# Side-chain requirements of a minibinder for a Pelagibacterales C-methyltransferase domain

The target is a C-methyltransferase domain-containing protein from a Pelagibacterales bacterium.

Target sequence: MESRNIKLTKNLQKKIYKVRENVRKNILKLKSKNSKVIGYGSPAKATTALNFFGISSEIECIVEDNKLKHGKFLPGMNIPIVSRSEIKPKPDYALVLAWNFFDEIKKNNIDLAQKFINIKDLES

Starting binder sequence: DDEEEALLRAFLAVFMKNPTEEEEKLLKEFIKALSKEDFKKISKSLSDMFWHIMIDHPDVFVKAISILDDDDDDDDDDDDD

Predicted starting complex, target first:
Amino acid sequence: MESRNIKLTKNLQKKIYKVRENVRKNILKLKSKNSKVIGYGSPAKATTALNFFGISSEIECIVEDNKLKHGKFLPGMNIPIVSRSEIKPKPDYALVLAWNFFDEIKKNNIDLAQKFINIKDLES
Amino acid sequence: DDEEEALLRAFLAVFMKNPTEEEEKLLKEFIKALSKEDFKKISKSLSDMFWHIMIDHPDVFVKAISILDDDDDDDDDDDDD
Repeated sequence: MESRNIKLTKNLQKKIYKVRENVRKNILKLKSKNSKVIGYGSPAKATTALNFFGISSEIECIVEDNKLKHGKFLPGMNIPIVSRSEIKPKPDYALVLAWNFFDEIKKNNIDLAQKFINIKDLES
Repeated sequence: DDEEEALLRAFLAVFMKNPTEEEEKLLKEFIKALSKEDFKKISKSLSDMFWHIMIDHPDVFVKAISILDDDDDDDDDDDDD
């Protein structure tokens, strides 16, 4: 195994664990300000990401419009899946999971929350 | 160290097998950073690829992370089940 390959593998591993720590810490900082935080994204994609970060009740719900199967929870988590009509009052933050479509999602959902946060921006 | 190599191989397989347009862009940026030995850009490209896999290939991500956690360094085994 060449030295360069070992360095790349260690950099990836370090990045994964640093991102895990930073995202969790930054979400907790939002909650410490008595903020209402919701998530926006596919329930399946949200489940994996939030489980990895160890986030549960810190996100009050996940808004998903593709399937109106509301009243269920993310698997293994206490986070309800809701329609946007159930969001009352307007939350302080919407955490967007689809990081590379952030601008489009924010533009198309501008009234969903007071501010939008791209989850990738919480990695540092 | 076999687990760490398996992790990197699993992540790279997403970008090297019938990639989407976005995946091709991510892979090209990674290869360019490697060829220039620009370690800042290598780190950035690894971050972008990591986020892509976690969000858009959760089955690959879960398998890859479970390999890392099998070494019992896992302080956060609270909500795996």

All structures here are computed, and every statement about binding is a prediction drawn from the modelled interface, not a measurement.

## Helix 3 and the target's hydrophobic face

The first step changes binder leucine 46 to isoleucine, phenylalanine 50 to leucine, aspartate 72 to threonine and aspartate 75 to glutamine. Predicted binding is improved, and all four mutations are carried forward. On helix 3, Ile46 keeps the contact with target Leu12, while Leu50 stays against Ile16 and trades Val19 for Lys15. Positions 72 and 75 make no steady contact. Binder Leu8 and Phe30 now reach the target's own Leu8, perhaps because the helices settle more closely, though no single mutation can be credited.

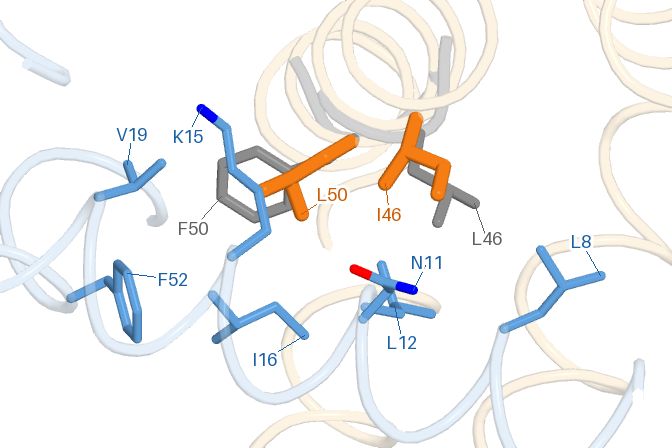
Binder positions 46 (leucine to isoleucine) and 50 (phenylalanine to leucine), old side chains gray and new ones orange, with target Leu12, Lys15, Ile16 and Val19 in blue. Here and below, any dashes link polar atoms that lie close in one sampled model; the description keeps to bonds found in a majority of the models.

## Helix 1 beside target Thr9 and Leu12

The second step changes binder glutamate 4 to methionine, and predicted affinity decreases sharply. Glu4 lies against target Thr9 and forms a backbone hydrogen bond with it. The variant cannot be placed on the target with confidence, so its contacts offer no explanation.

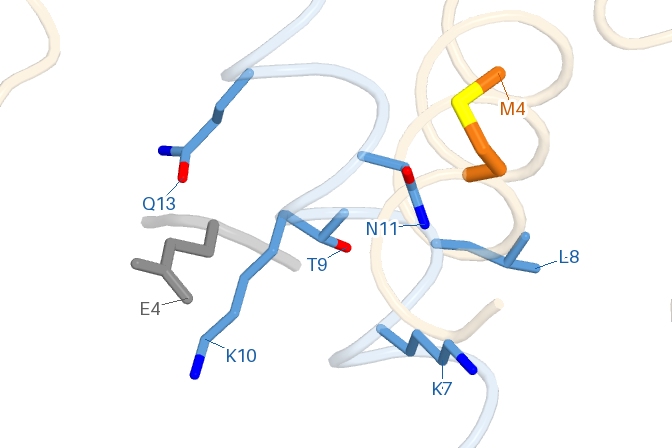
Glutamate 4 to methionine, laid onto the earlier pose, near target Thr9 and Gln13.

With binder phenylalanine 11 changed to tryptophan in the third step, the design is much less likely to bind, by the model. Phe11 rests on target Leu12. Tryptophan is also aromatic, though larger, and without a reliable pose the cause of the loss remains unknown.

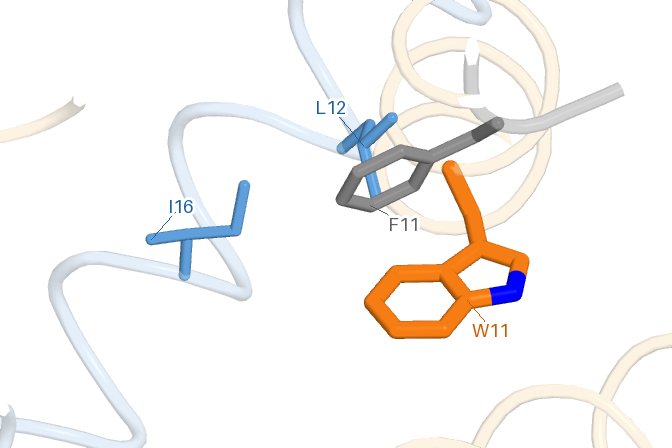
Phenylalanine 11 to tryptophan, laid onto the earlier pose, with target Leu12 and Ile16.

## Contacts spread across the four helices

The fourth step combines binder glutamate 22 to tyrosine, serine 47 to alanine and isoleucine 55 to valine. Predicted binding is greatly reduced. In the best design so far, Glu22 hydrogen-bonds to target Asn100, Ser47 does so to Lys120 and Glu123, and Ile55 touches Lys45. Alanine lacks serine's hydroxyl, which may matter, but no dependable complex emerges to show it.

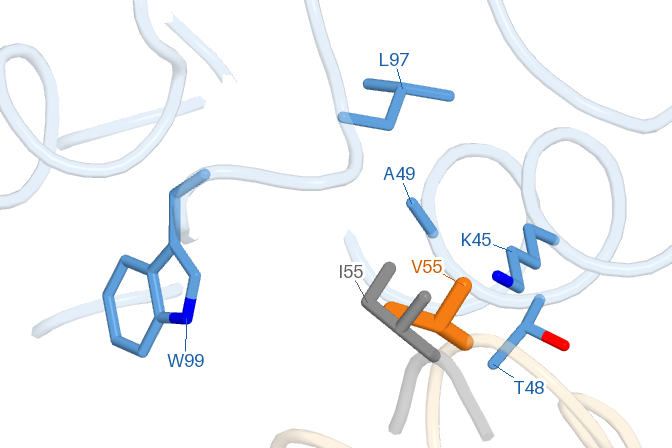
Isoleucine 55 to valine, near target Lys45 and Trp99.

In the fifth step, binder phenylalanine 30 goes to tyrosine, proline 58 to phenylalanine, phenylalanine 61 to valine and leucine 68 to phenylalanine. Predicted affinity decreases steeply. Phe30 normally meets target Leu8, while on helix 4 Pro58 meets Thr48, Phe61 meets Phe52, and Leu68 lies along Gln13, Ile16 and Tyr17. Reshaping so many nonpolar side chains plausibly spoils the fit, although the variant's placement is too uncertain to tell.

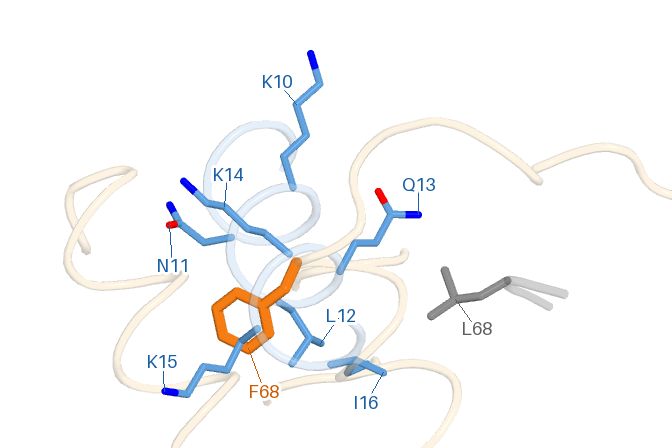
Leucine 68 to phenylalanine, laid onto the earlier pose, near target Gln13 and Ile16.

The sixth step changes binder phenylalanine 11 to threonine, phenylalanine 30 to leucine and isoleucine 46 to glutamine, and predicted binding is much reduced. The original residues cover target Leu8 and Leu12. Now Thr11 has no steady contact, Leu30 only grazes Leu12, and Gln46 only brushes Lys15. The binder shifts, and its residues 4, 7 and 8 lose contacts too. Smaller or more polar side chains appear to cover these leucines poorly.

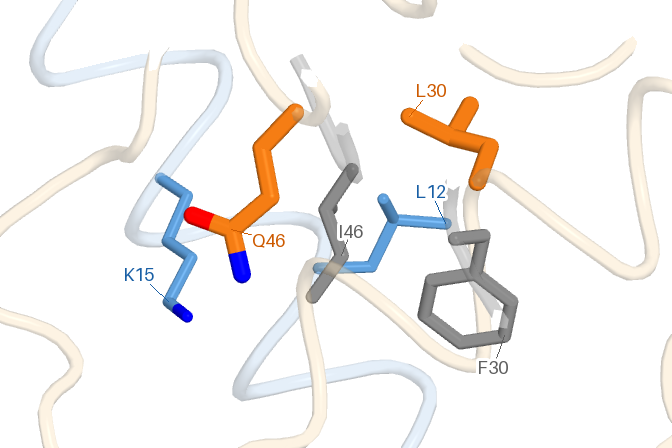
Isoleucine 46 to glutamine and phenylalanine 30 to leucine, with the old binder laid onto the new pose, beside target Leu12 and Lys15.

The seventh step takes binder glutamate 4 to arginine, leucine 7 to phenylalanine, isoleucine 55 to aspartate and aspartate 56 to asparagine. The model makes this variant far less likely to bind. The pose moves, and helix 1 gives up its contacts at positions 4, 7, 8 and 11 with target Leu8, Thr9, Leu12 and Ile16. Neutral Asn56 loses the salt bridge to target Lys45, but Asp55 forms one, also touching Trp99 and hydrogen-bonding to Asn100. The losses along helix 1 may outweigh these local gains.

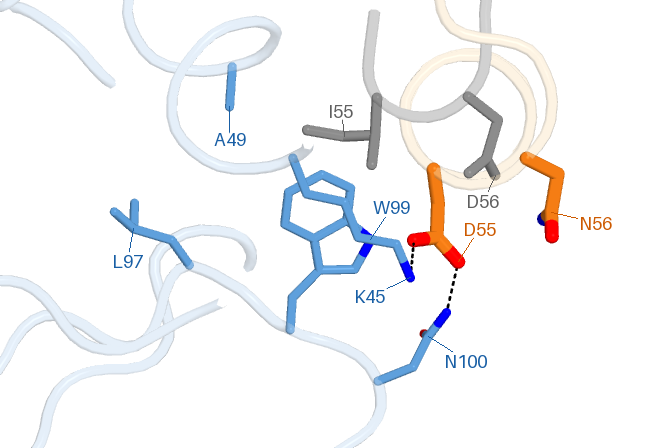
Isoleucine 55 to aspartate and aspartate 56 to asparagine, with target Lys45, Trp99 and Asn100.

For the eighth step, binder glutamate 4 becomes phenylalanine, glutamate 22 glutamine and leucine 68 phenylalanine. Predicted affinity decreases markedly. Position 4 leaves target Thr9, position 22 leaves Asn100, and Phe68 reaches Thr9 in place of Tyr17. In the shifted pose, binder Leu8, Phe30 and Leu34 all part from target Leu8. Uncovering that leucine is a plausible cost, but the responsible mutation is not isolated.

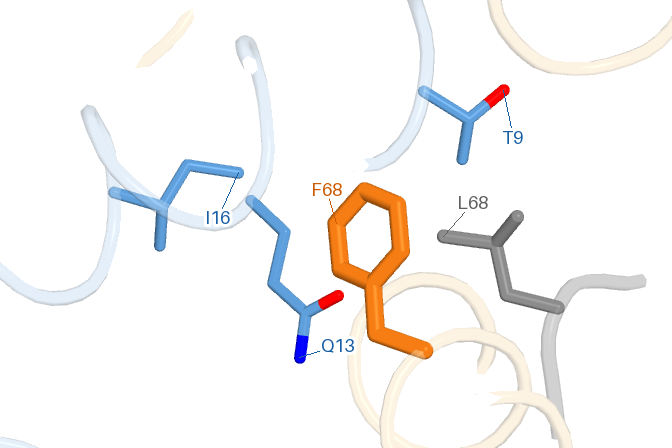
Leucine 68 to phenylalanine, with the old binder laid onto the new pose, beside target Thr9, Gln13 and Ile16.

## The polar edge around target Lys45 and Lys120

Binder isoleucine 55 to glutamine, the ninth step, leaves predicted binding essentially unchanged and is not kept. Gln55 retains target Lys45 and adds Trp99, while hydrogen bonds from binder Glu22 and Ser47 to target Asn100 and Lys120 lapse. The site evidently tolerates a polar residue.

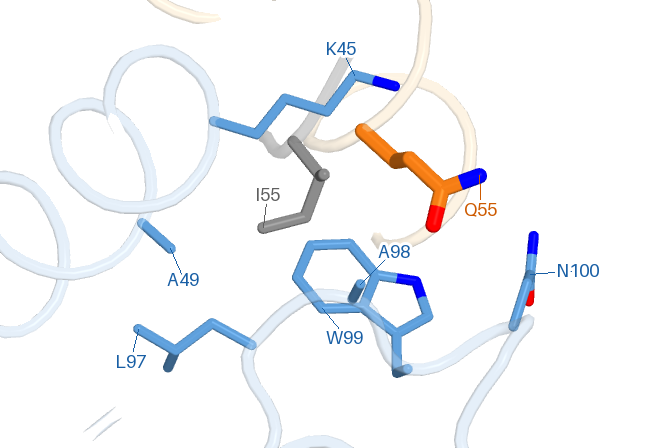
Isoleucine 55 to glutamine, with target Lys45, Trp99 and Asn100.

The tenth step changes binder aspartate 48 to glutamine, and predicted binding is strongly reduced. Both residues touch target Trp99, but only aspartate forms a salt bridge with Lys120. Binder Leu8 and Ile55 also lose contacts. Since this mutation stands alone, the missing negative charge is a reasonable explanation.

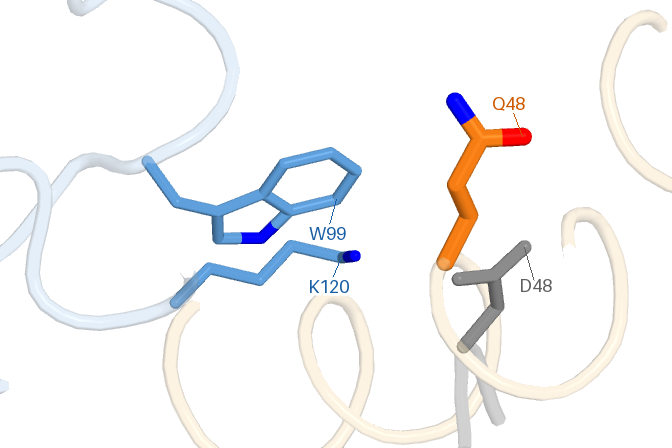
Aspartate 48 to glutamine, with target Trp99 and Lys120.

The eleventh step joins binder glutamate 4 to methionine, glutamate 37 to glycine and isoleucine 55 to aspartate. Predicted affinity increases, and this becomes the best design so far. Asp55 forms a salt bridge with target Lys45, touches Trp99 and hydrogen-bonds to Asn100, this time with helix 1 still engaged. Met4 lies against target Thr9 and Gln13, and Gly37, in a loop, makes no steady contact. Charge pairing at position 55 is an attractive explanation, as neutral glutamine gave no gain, but it is not isolated. Met4 was costly on its own, so its effect seems to depend on context.

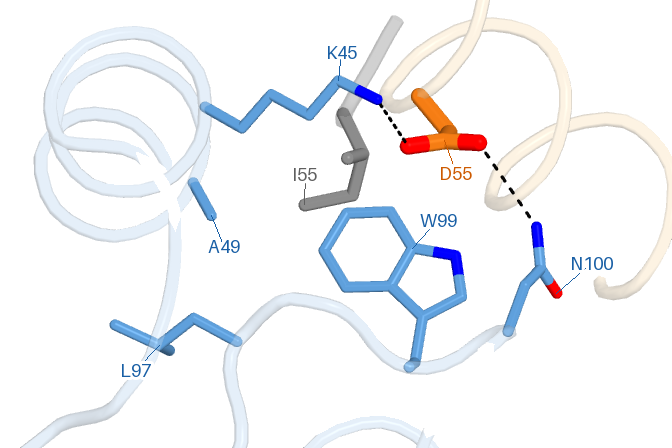
Isoleucine 55 to aspartate, with target Lys45, Trp99 and Asn100.

In the twelfth step, binder leucine 7 goes to glutamate, leucine 8 to aspartate, serine 47 to glycine and aspartate 48 to glutamine. By the model, binding becomes much less likely. Glu7 leaves target Leu12 and scarcely reaches Gln13. Asp8 gains a hydrogen bond to the backbone of target Thr9, but sets a charge against Leu8 and Leu12. On helix 3, the hydrogen bond to target Glu123 and the salt bridge to Lys120 both disappear. Either region could account for the loss.

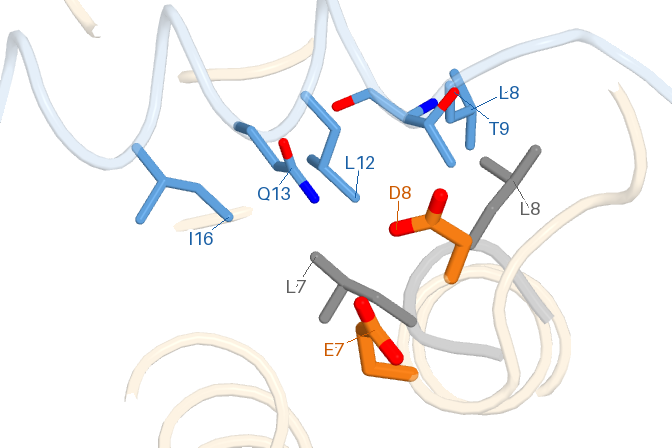
Leucine 8 to aspartate and leucine 7 to glutamate, near target Leu8, Thr9, Leu12 and Gln13.

## The pocket around binder position 51

The thirteenth step changes binder tryptophan 51 to phenylalanine, and predicted binding is reduced. Trp51 sits among target Val19, Val23, Phe53, Trp99, Ile119 and Lys120 and hydrogen-bonds to Glu123. The smaller ring no longer reaches Val23 or Ile119 and has no nitrogen to donate that bond. Both the size and the polar group of the indole therefore seem useful.

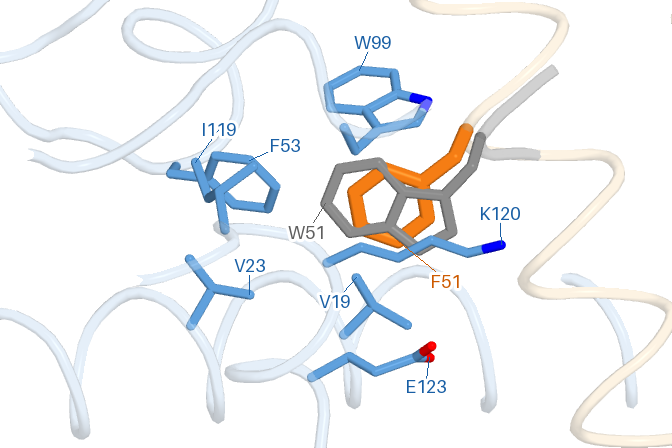
Tryptophan 51 to phenylalanine, among target Val19, Val23, Phe53, Trp99, Ile119 and Glu123.

## Helix 1 and its neighbours

Predicted affinity holds about level when the fourteenth step changes binder methionine 4 to valine. The shorter side chain keeps target Thr9 and gives up Gln13, suggesting that the latter contact matters little. Methionine stays.

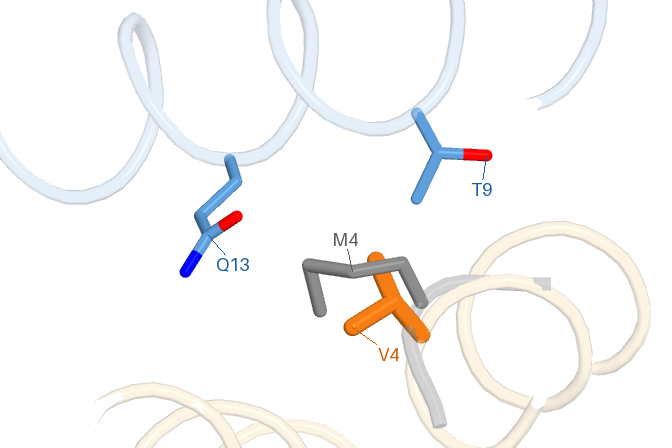
Methionine 4 to valine, with target Thr9 and Gln13.

The fifteenth step, binder leucine 7 to phenylalanine, improves predicted binding and is carried forward. Leucine touched only target Leu12, whereas the ring spans Thr9, Leu12 and Ile16, probably burying more nonpolar surface. Phe7 made no steady contact in the shifted pose of the seventh step, so the benefit appears to require a suitably seated helix.

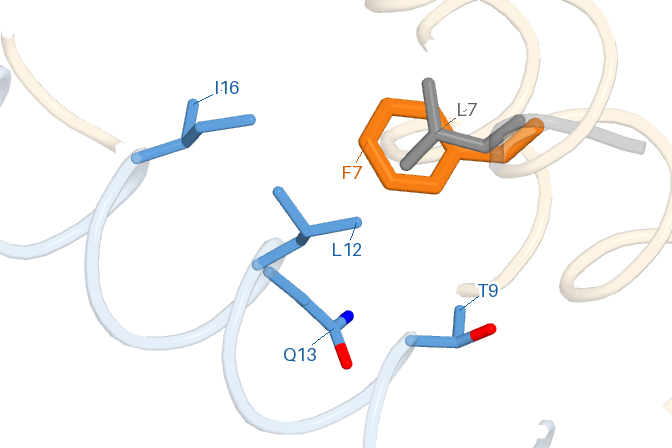
Leucine 7 to phenylalanine, with target Thr9, Leu12 and Ile16.

The sixteenth step changes binder phenylalanine 11 to tryptophan. Predicted affinity increases, and the mutation is kept. Both rings contact target Leu12 and Ile16, so the contacts alone do not explain the gain. The same mutation was very costly in the third step, and the intervening changes may have allowed the larger ring to fit.

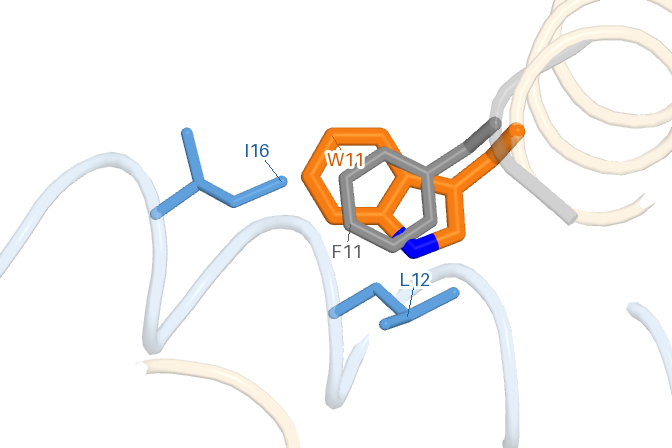
Tryptophan replacing phenylalanine 11, beside target Leu12 and Ile16.

The seventeenth step takes binder tryptophan 11 to alanine, aspartate 55 to isoleucine and phenylalanine 61 to tryptophan. Predicted binding is severely reduced. Ala11 falls short of target Leu12 and Ile16, Ile55 keeps Trp99 but loses Lys45 and Asn100, and Trp61 stays on Phe52 while exchanging Thr48 for Ile16. Hydrogen bonds regained by binder Glu22 and Ser47 apparently cannot offset the combined losses.

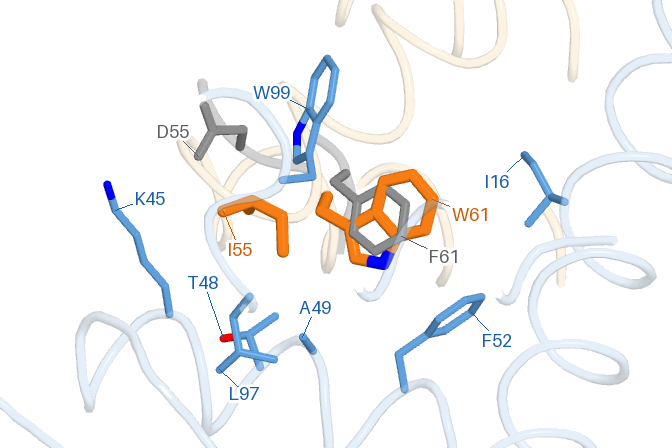
Aspartate 55 to isoleucine and phenylalanine 61 to tryptophan, with target Ile16, Lys45, Thr48, Phe52 and Trp99.

The eighteenth step, binder glutamate 5 to aspartate, makes no appreciable difference to predicted binding and is not kept. The charge is preserved, and neither residue steadily contacts the target.

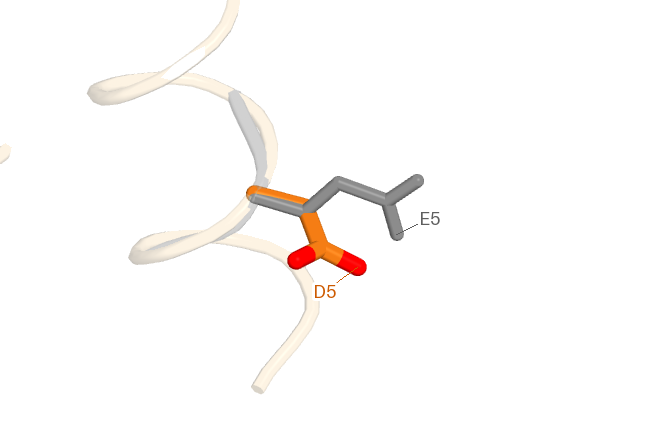
Glutamate 5 to aspartate, with no target residue close enough to be drawn.

## What the target asks of a binder

The best design overall comes from the sixteenth step. It carries Met4, Phe7, Trp11, Gly37, Ile46, Leu50, Asp55, Thr72 and Gln75. Its interface is modelled with confidence, and its predicted binding is greatly improved over the start.

Final binder sequence: DDEMEAFLRAWLAVFMKNPTEEEEKLLKEFIKALSKGDFKKISKSISDMLWHIMDDHPDVFVKAISILDDDTDDQDDDDDD

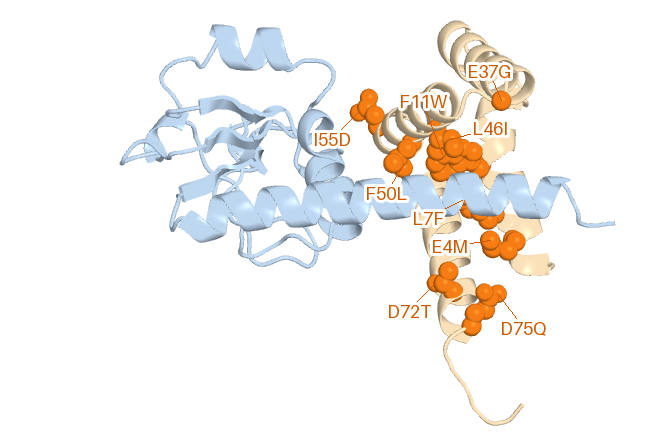
The final complex, with the target pale blue, the binder pale orange and side chains that differ from the start as orange spheres.

The predictions favor broad nonpolar cover of target Leu8, Leu12 and Ile16, supplied by binder Phe7, Leu8, Trp11, Phe30, Leu34, Ile46 and Leu50. The larger rings at positions 7 and 11 help only in a compatible background. Position 51 favors tryptophan, which fills the pocket and hydrogen-bonds to target Glu123. On helix 4, Pro58 and Phe61 cover target Thr48 and Phe52, and Leu68 meets Tyr17, though these were only ever changed in combination.

At the polar edge, the predictions favor binder Asp55 facing target Lys45 and Asn100, and Ser47 beside Glu123. They also favor keeping Asp48, even though its salt bridge to target Lys120 is not a steady feature of the final model. Binder position 4 accepts methionine or valine, and position 5 either acidic residue. The changes to avoid are a smaller ring at 51, glutamine at 48, and combinations that put small, polar or charged side chains against the target's leucines.